Client: An arginine on the target, a DUF4351 domain-containing protein from Nostocales, sits among several polar side chains of my 87-residue minibinder. What surrounds it?

Target: MRLEPLYQRHREQAKEEGRQEGRQKGIKEGRQKGIKEGRQEGKQHLIMRLLNCRIGEIDASLIEGIRGLSIEQLENLGEALLDFSSVADLEAWFNPQSE

Starting binder: MSEEIEALDAMTRFALRKALGADRMQDKVDERVEKASKKAGPEDKEKLDEAEDEIHEILDKLKDALEEEIFELQDRIKELKEEEENQ

Predicted structure:
Amino acid sequence: MRLEPLYQRHREQAKEEGRQEGRQKGIKEGRQKGIKEGRQEGKQHLIMRLLNCRIGEIDASLIEGIRGLSIEQLENLGEALLDFSSVADLEAWFNPQSE
Amino acid sequence: MSEEIEALDAMTRFALRKALGADRMQDKVDERVEKASKKAGPEDKEKLDEAEDEIHEILDKLKDALEEEIFELQDRIKELKEEEENQ
């Protein structure tokens, strides 16, 4: 009788602790993902502005190509674009076997 | 003239490398804090979170300043190239 109410309260406490841990893990994972996505978007923006300064406007297919790059690829493009003089250099960077 | 453009371009390369390096540093801070947090007690986890926030704030400000300098340098390069075209 008295053990039944106490047992149920311990079970509810364990369930609530599990729900709280799940919420905290989800919030942390969502924050980390958002921070990573923000860094990628910021890098894309920086790269796009630099390309505009160096070679002018770029067409939509190249913009979509840049948006599909990984963080490491964006860093590599950032270092390479400082040597670009035209859109052809960007196209070659995407397609190294092109002529 | 072209020596000025080359110097400004070298500074742009330097600033860009530092901005990209700050991003890598932020990623490493996240990894190190996560690893340390798994072994930490509640008080130390709070200190780790505070330190992580402060380091990211500093690095974000560094990136903002470096990006501002990059585009000021690019504007100056553009001015110098236009002056060469008018001569």

Consultant: That is R39, in a helical site. The binder's first helix forms salt bridges with it and with target K43, R54, E75 and D83, while the second rests on target L46, R49, L50 and C53. All structures and binding outcomes here come from computation, and none is measured. Each candidate is compared with the template, the best design so far.

Client: What about E to R at position 67 with F to Y at position 71?

Consultant: Binder E67 rests on target L46, and F71 on L46, R49, L50 and C53. The candidate is predicted to bind worse. No reliable pose emerges, so its contacts are unknown. A positive charge near target R49 or a hydroxyl among nonpolar groups could be responsible.

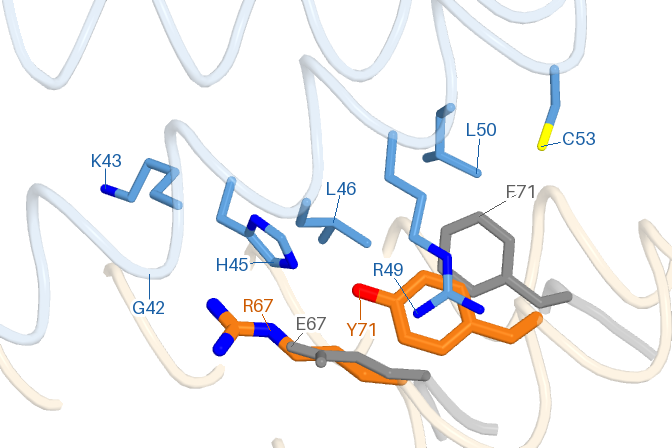
Binder edits E to R at position 67 and F to Y at position 71, old side chains gray and new ones orange, with target residues including L46, R49, L50 and C53 in blue. The close-ups each come from a single predicted structure, whose polar contacts are dashed; the text follows the consensus of the predictions, so the two can differ.

Client: And Q to E at position 26?

Consultant: Binder Q26 lies against target R39 and hydrogen-bonds to it. Predicted affinity stays about level. The glutamate forms a salt bridge there, but binder H56 loses its hydrogen bond to R39, so the changes may cancel.

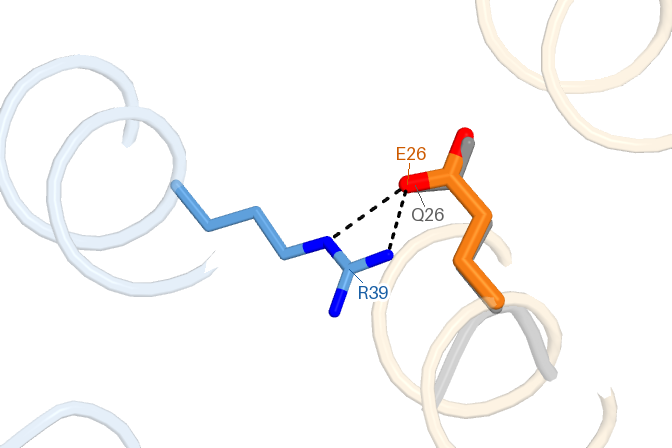
Q to E at position 26 beside target R39, with the old binder overlaid on the new pose.

Client: How about E to N at position 34 with K to E at position 63?

Consultant: Binder E34 has no lasting contact, and K63 sits near the similarly charged target R39. The pair is predicted to leave binding much the same. Neither new residue holds a contact. The like charge disappears and binder D23 bridges to R39, but H56 lets go of it, perhaps another even trade.

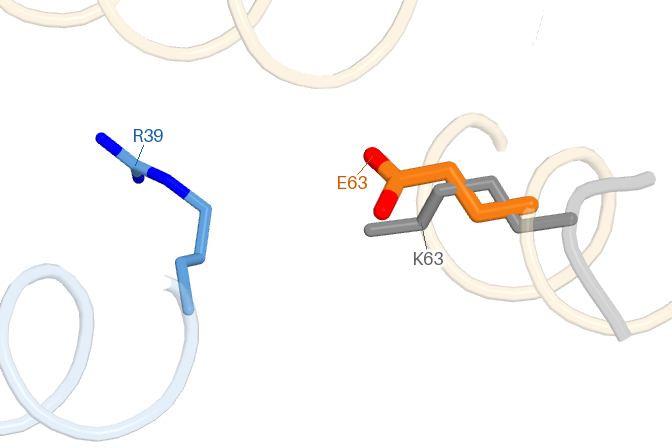
K to E at position 63, shown with target R39.

Client: What does I to T at position 70 do?

Consultant: Binder I70 presses against target L50. Little change in binding is expected. The smaller threonine only grazes L50, and contacts shift along the first helix, which suggests this packing is dispensable.

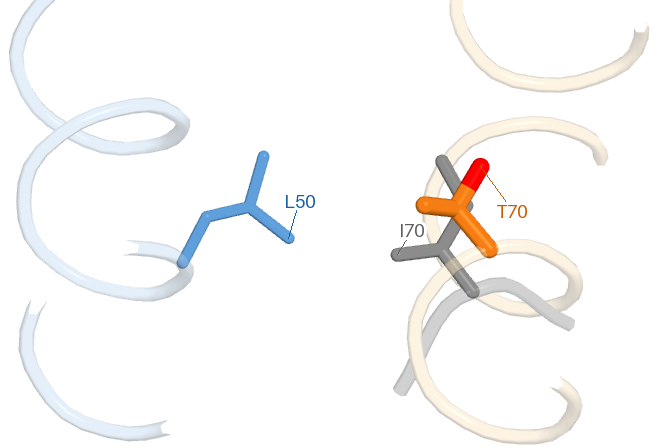
I to T at position 70 beside target L50.

Client: Take F to L at position 71 with Q to V at position 74.

Consultant: Binder F71 covers the target patch from L46 to C53, and Q74 meets L50. This is expected to be a weaker binder. Its pose is too uncertain to read. Shrinking both side chains may leave the patch poorly covered, but their effects cannot be separated.

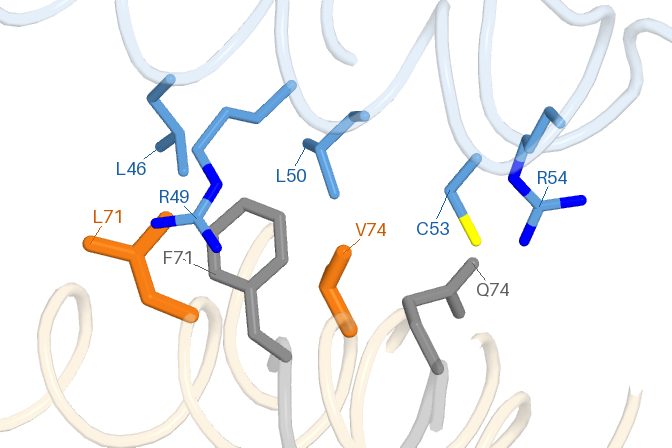
F to L at position 71 and Q to V at position 74, with target L46, R49, L50, C53 and R54.

Client: And L to Y at position 20?

Consultant: Binder L20 nestles against target K43 and E75. The edit is predicted to strengthen binding, so this candidate becomes the template. Tyrosine stays against E75 and hydrogen-bonds to its backbone, while binder R13 gains a bond to the backbone of target E79. A ring with a polar tip probably suits this spot by both packing and fixing its position.

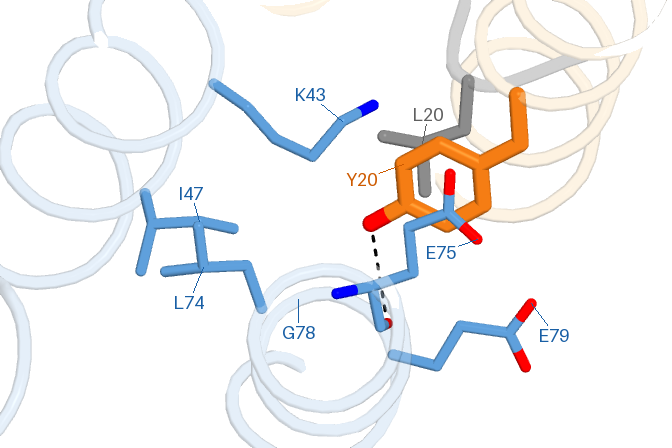
L to Y at position 20 among target residues including K43, E75 and G78.

Client: What about E to N at position 34 with D to R at position 53?

Consultant: Binder E34 still has no regular partner, and binder D53 forms a salt bridge with target R31. Predicted affinity rises, and both edits enter the template. N34 just brushes target K28 and Q32, while the new arginine puts a like charge near R31. Those contacts do not explain the gain, and neither edit can be credited alone.

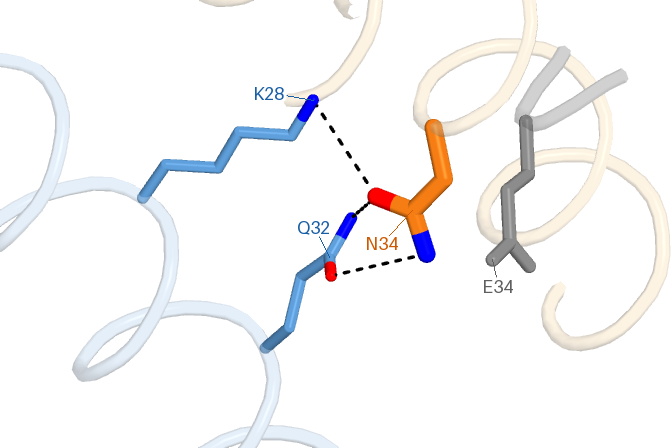
E to N at position 34, with target K28 and Q32.

Client: How does L to Y at position 16 fare?

Consultant: In this template, binder L16 lies against target G78 and E79. The candidate is predicted to bind far worse. Tyrosine adds contact with target L46 and a hydrogen bond to the E75 backbone, but binder R13 and R17 lose contacts with E79. The ring may be too bulky here, pushing its neighbors out of place.

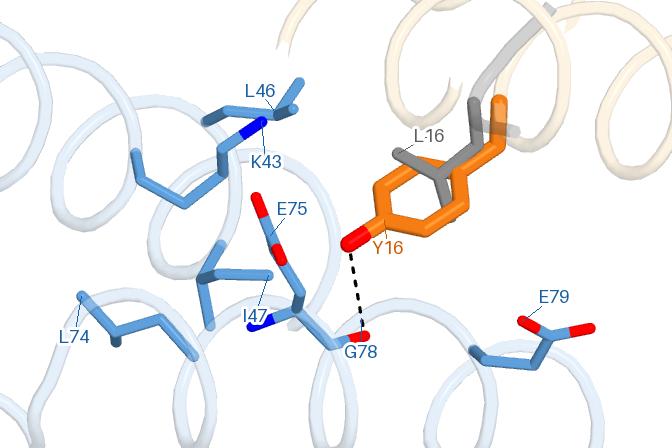
L to Y at position 16 among target residues including L46, E75, G78 and E79.

Client: And I to W at position 77?

Consultant: Binder I77 hardly reaches target R54. With tryptophan, the design is expected to be a stronger binder, and it becomes the template. The broad ring lies against target C53 and R54, and binder K78 also meets C53, though F71 leaves it. Tryptophan likely covers surface that isoleucine cannot reach, and aromatic faces pair well with arginine.

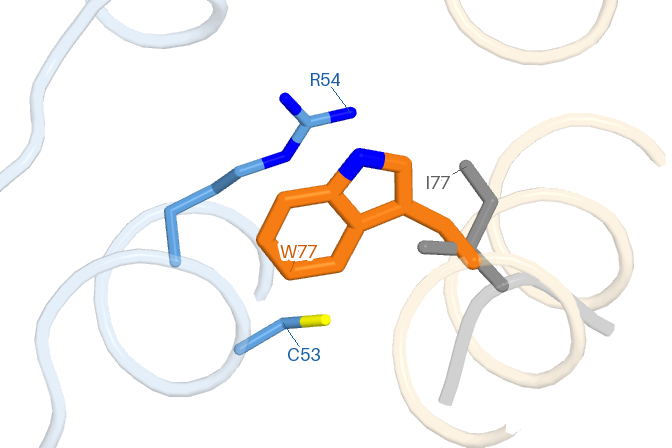
I to W at position 77 beside target C53 and R54.

Client: What about K to A at position 35?

Consultant: Binder K35 makes no sustained contact with the target. Predicted affinity is essentially unchanged. Alanine makes none either, as fits a position outside the interface.

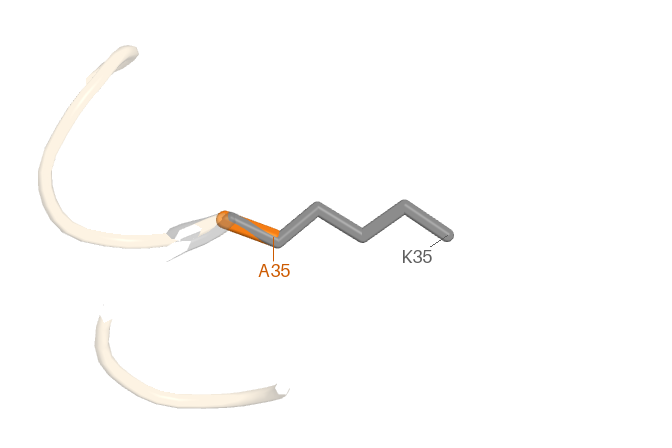
K to A at position 35, with the old binder overlaid on the new pose and no target residue near enough to draw.

Client: Suppose we take Y to F at position 20.

Consultant: Binder Y20 rests on target E75 and hydrogen-bonds to its backbone. The edit is predicted to weaken binding. Phenylalanine sits against target K43 and E75 without that bond, and binder D23 loses its hold on target R39. Since only the hydroxyl is removed, it probably helps seat this helix.

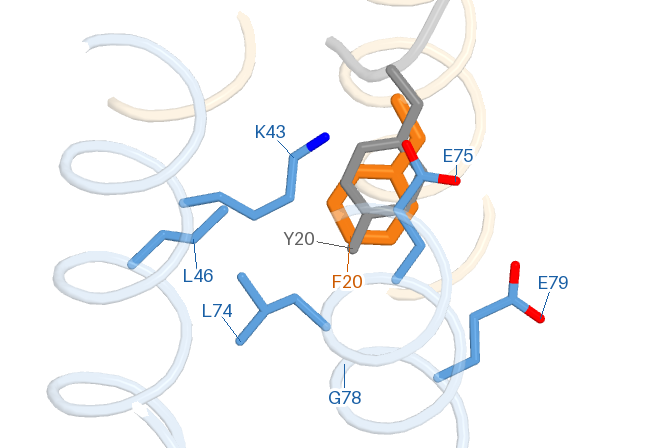
Y to F at position 20, with target residues including K43 and E75.

Client: And F to V at position 71 with W to D at position 77?

Consultant: Binder F71 now contacts target L46 and R49, and W77 covers C53 and R54. Predicted affinity falls. Valine keeps only R49, and aspartate trades the ring's packing for a salt bridge with R54. Lost nonpolar coverage is a plausible cause, though either edit could dominate.

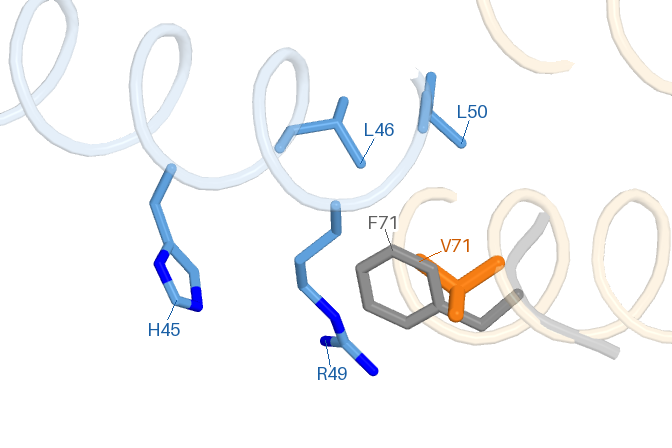
F to V at position 71, with target H45, L46, R49 and L50.

Client: What does S to Q at position 37 do?

Consultant: Binder S37 has no stable partner on the target. The candidate is predicted to bind about as well as the template. Glutamine reaches target K28 with a hydrogen bond, but at the edge of the site, competition from water may leave it worth little.

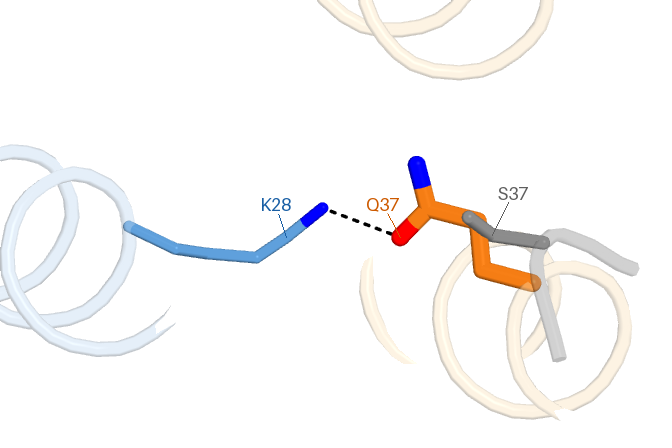
S to Q at position 37 beside target K28.

Client: How about F to M at position 71?

Consultant: That replaces the ring lying on target L46 and R49. Expected binding holds roughly steady, and the template keeps F71. Methionine retains both contacts and reaches L50 too, suggesting that a long nonpolar chain can stand in for the ring.

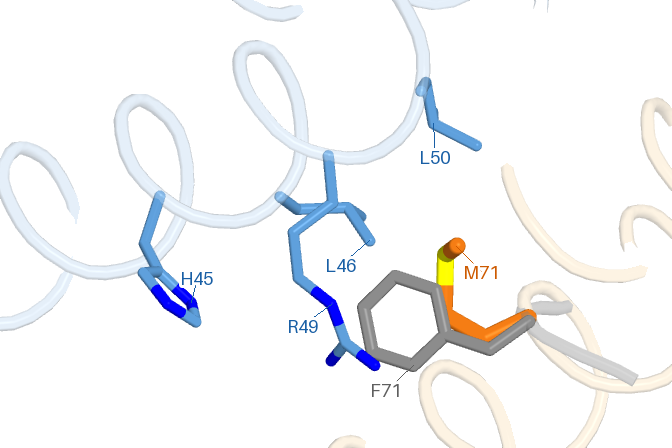
F to M at position 71, with target H45, L46, R49 and L50.

Client: What about Y to F at position 20 with Q to Y at position 26?

Consultant: Binder Y20 hydrogen-bonds to the backbone of target E75, and Q26 to target R39. Together the edits leave predicted affinity about where it is. Both bonds go, but F20 lies against target K43 and E75, and Y26 against I35 and R39. Since F20 alone is predicted to bind worse, the new packing at position 26 seems to compensate.

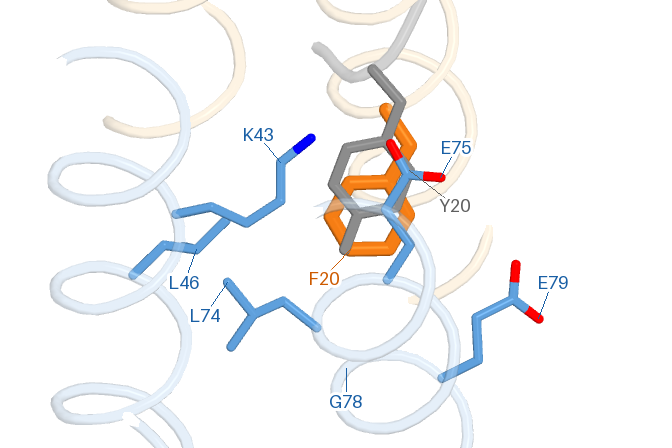
Y to F at position 20 among target residues including K43, E75 and G78.

Client: And R to F at position 17 with K to E at position 63?

Consultant: Binder R17 lies along target E79 and forms a salt bridge with it, while K63 remains near target R39. A weaker binder is expected. Neither replacement keeps a target contact. The lost bridge is the likelier cause, since E63 also appears in a roughly neutral candidate, but neither edit is seen alone.

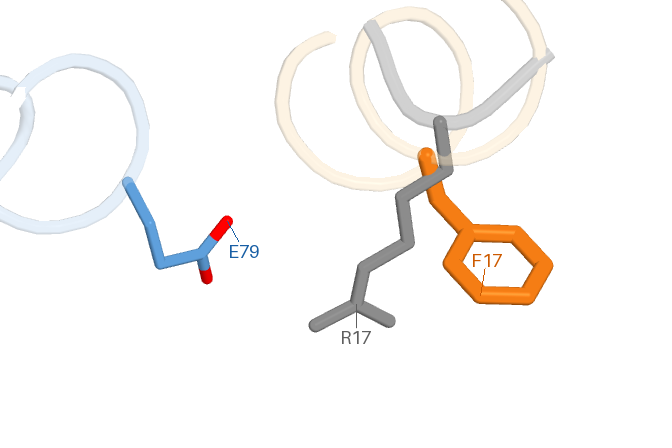
R to F at position 17, shown with target E79.

Client: What about E to A at position 67?

Consultant: In the template, binder E67 only skims target L46. The edit is predicted to weaken binding sharply. Alanine has no lasting contact, but losing so light a touch does not explain the drop. The glutamate might help through longer-range attraction to the target's positive residues.

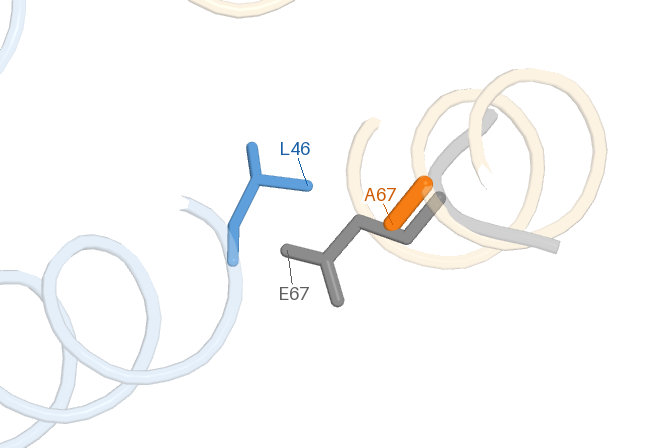
E to A at position 67, shown with target L46.

Client: Which design comes out best overall?

Consultant: The template carrying L to Y at position 20, E to N at position 34, D to R at position 53 and I to W at position 77. It is predicted to bind far better than the starting design, with a confidently modelled interface.

Final binder: MSEEIEALDAMTRFALRKAYGADRMQDKVDERVNKASKKAGPEDKEKLDEAEREIHEILDKLKDALEEEIFELQDRWKELKEEEENQ

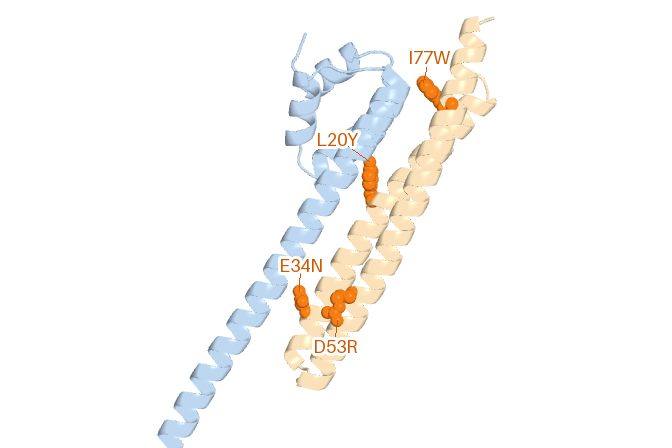
The whole final complex, target pale blue and binder pale orange, with side chains that differ from the start as orange spheres.

Client: So what does this target want from a binder?

Consultant: The predictions favor large side chains in particular places. Binder position 20 suits tyrosine, bonded to the backbone of target E75. Position 77 suits tryptophan across target C53 and R54, and position 71 phenylalanine or methionine over L46 and R49.

Around these, the modelled interface pairs opposite charges. Binder D23 and D27 meet target R39, D9 meets R54 and E52 meets R31, while binder R13, R17 and R24 meet target D83, E79 and E75. The predictions also favor keeping binder L16 and E67, and adopting N34 and R53 together, although contacts leave the value of E67 and that pair unexplained. Positions 26, 35, 37 and 70 tolerate the replacements tried.

They argue most strongly against tyrosine at position 16 and alanine at position 67. Removing the hydroxyl at position 20 without compensation is also disfavored, as are, on paired edits only, shrinking position 71 or giving up R17. An extra hydrogen bond or salt bridge does not by itself raise predicted affinity, so judge each by what it displaces.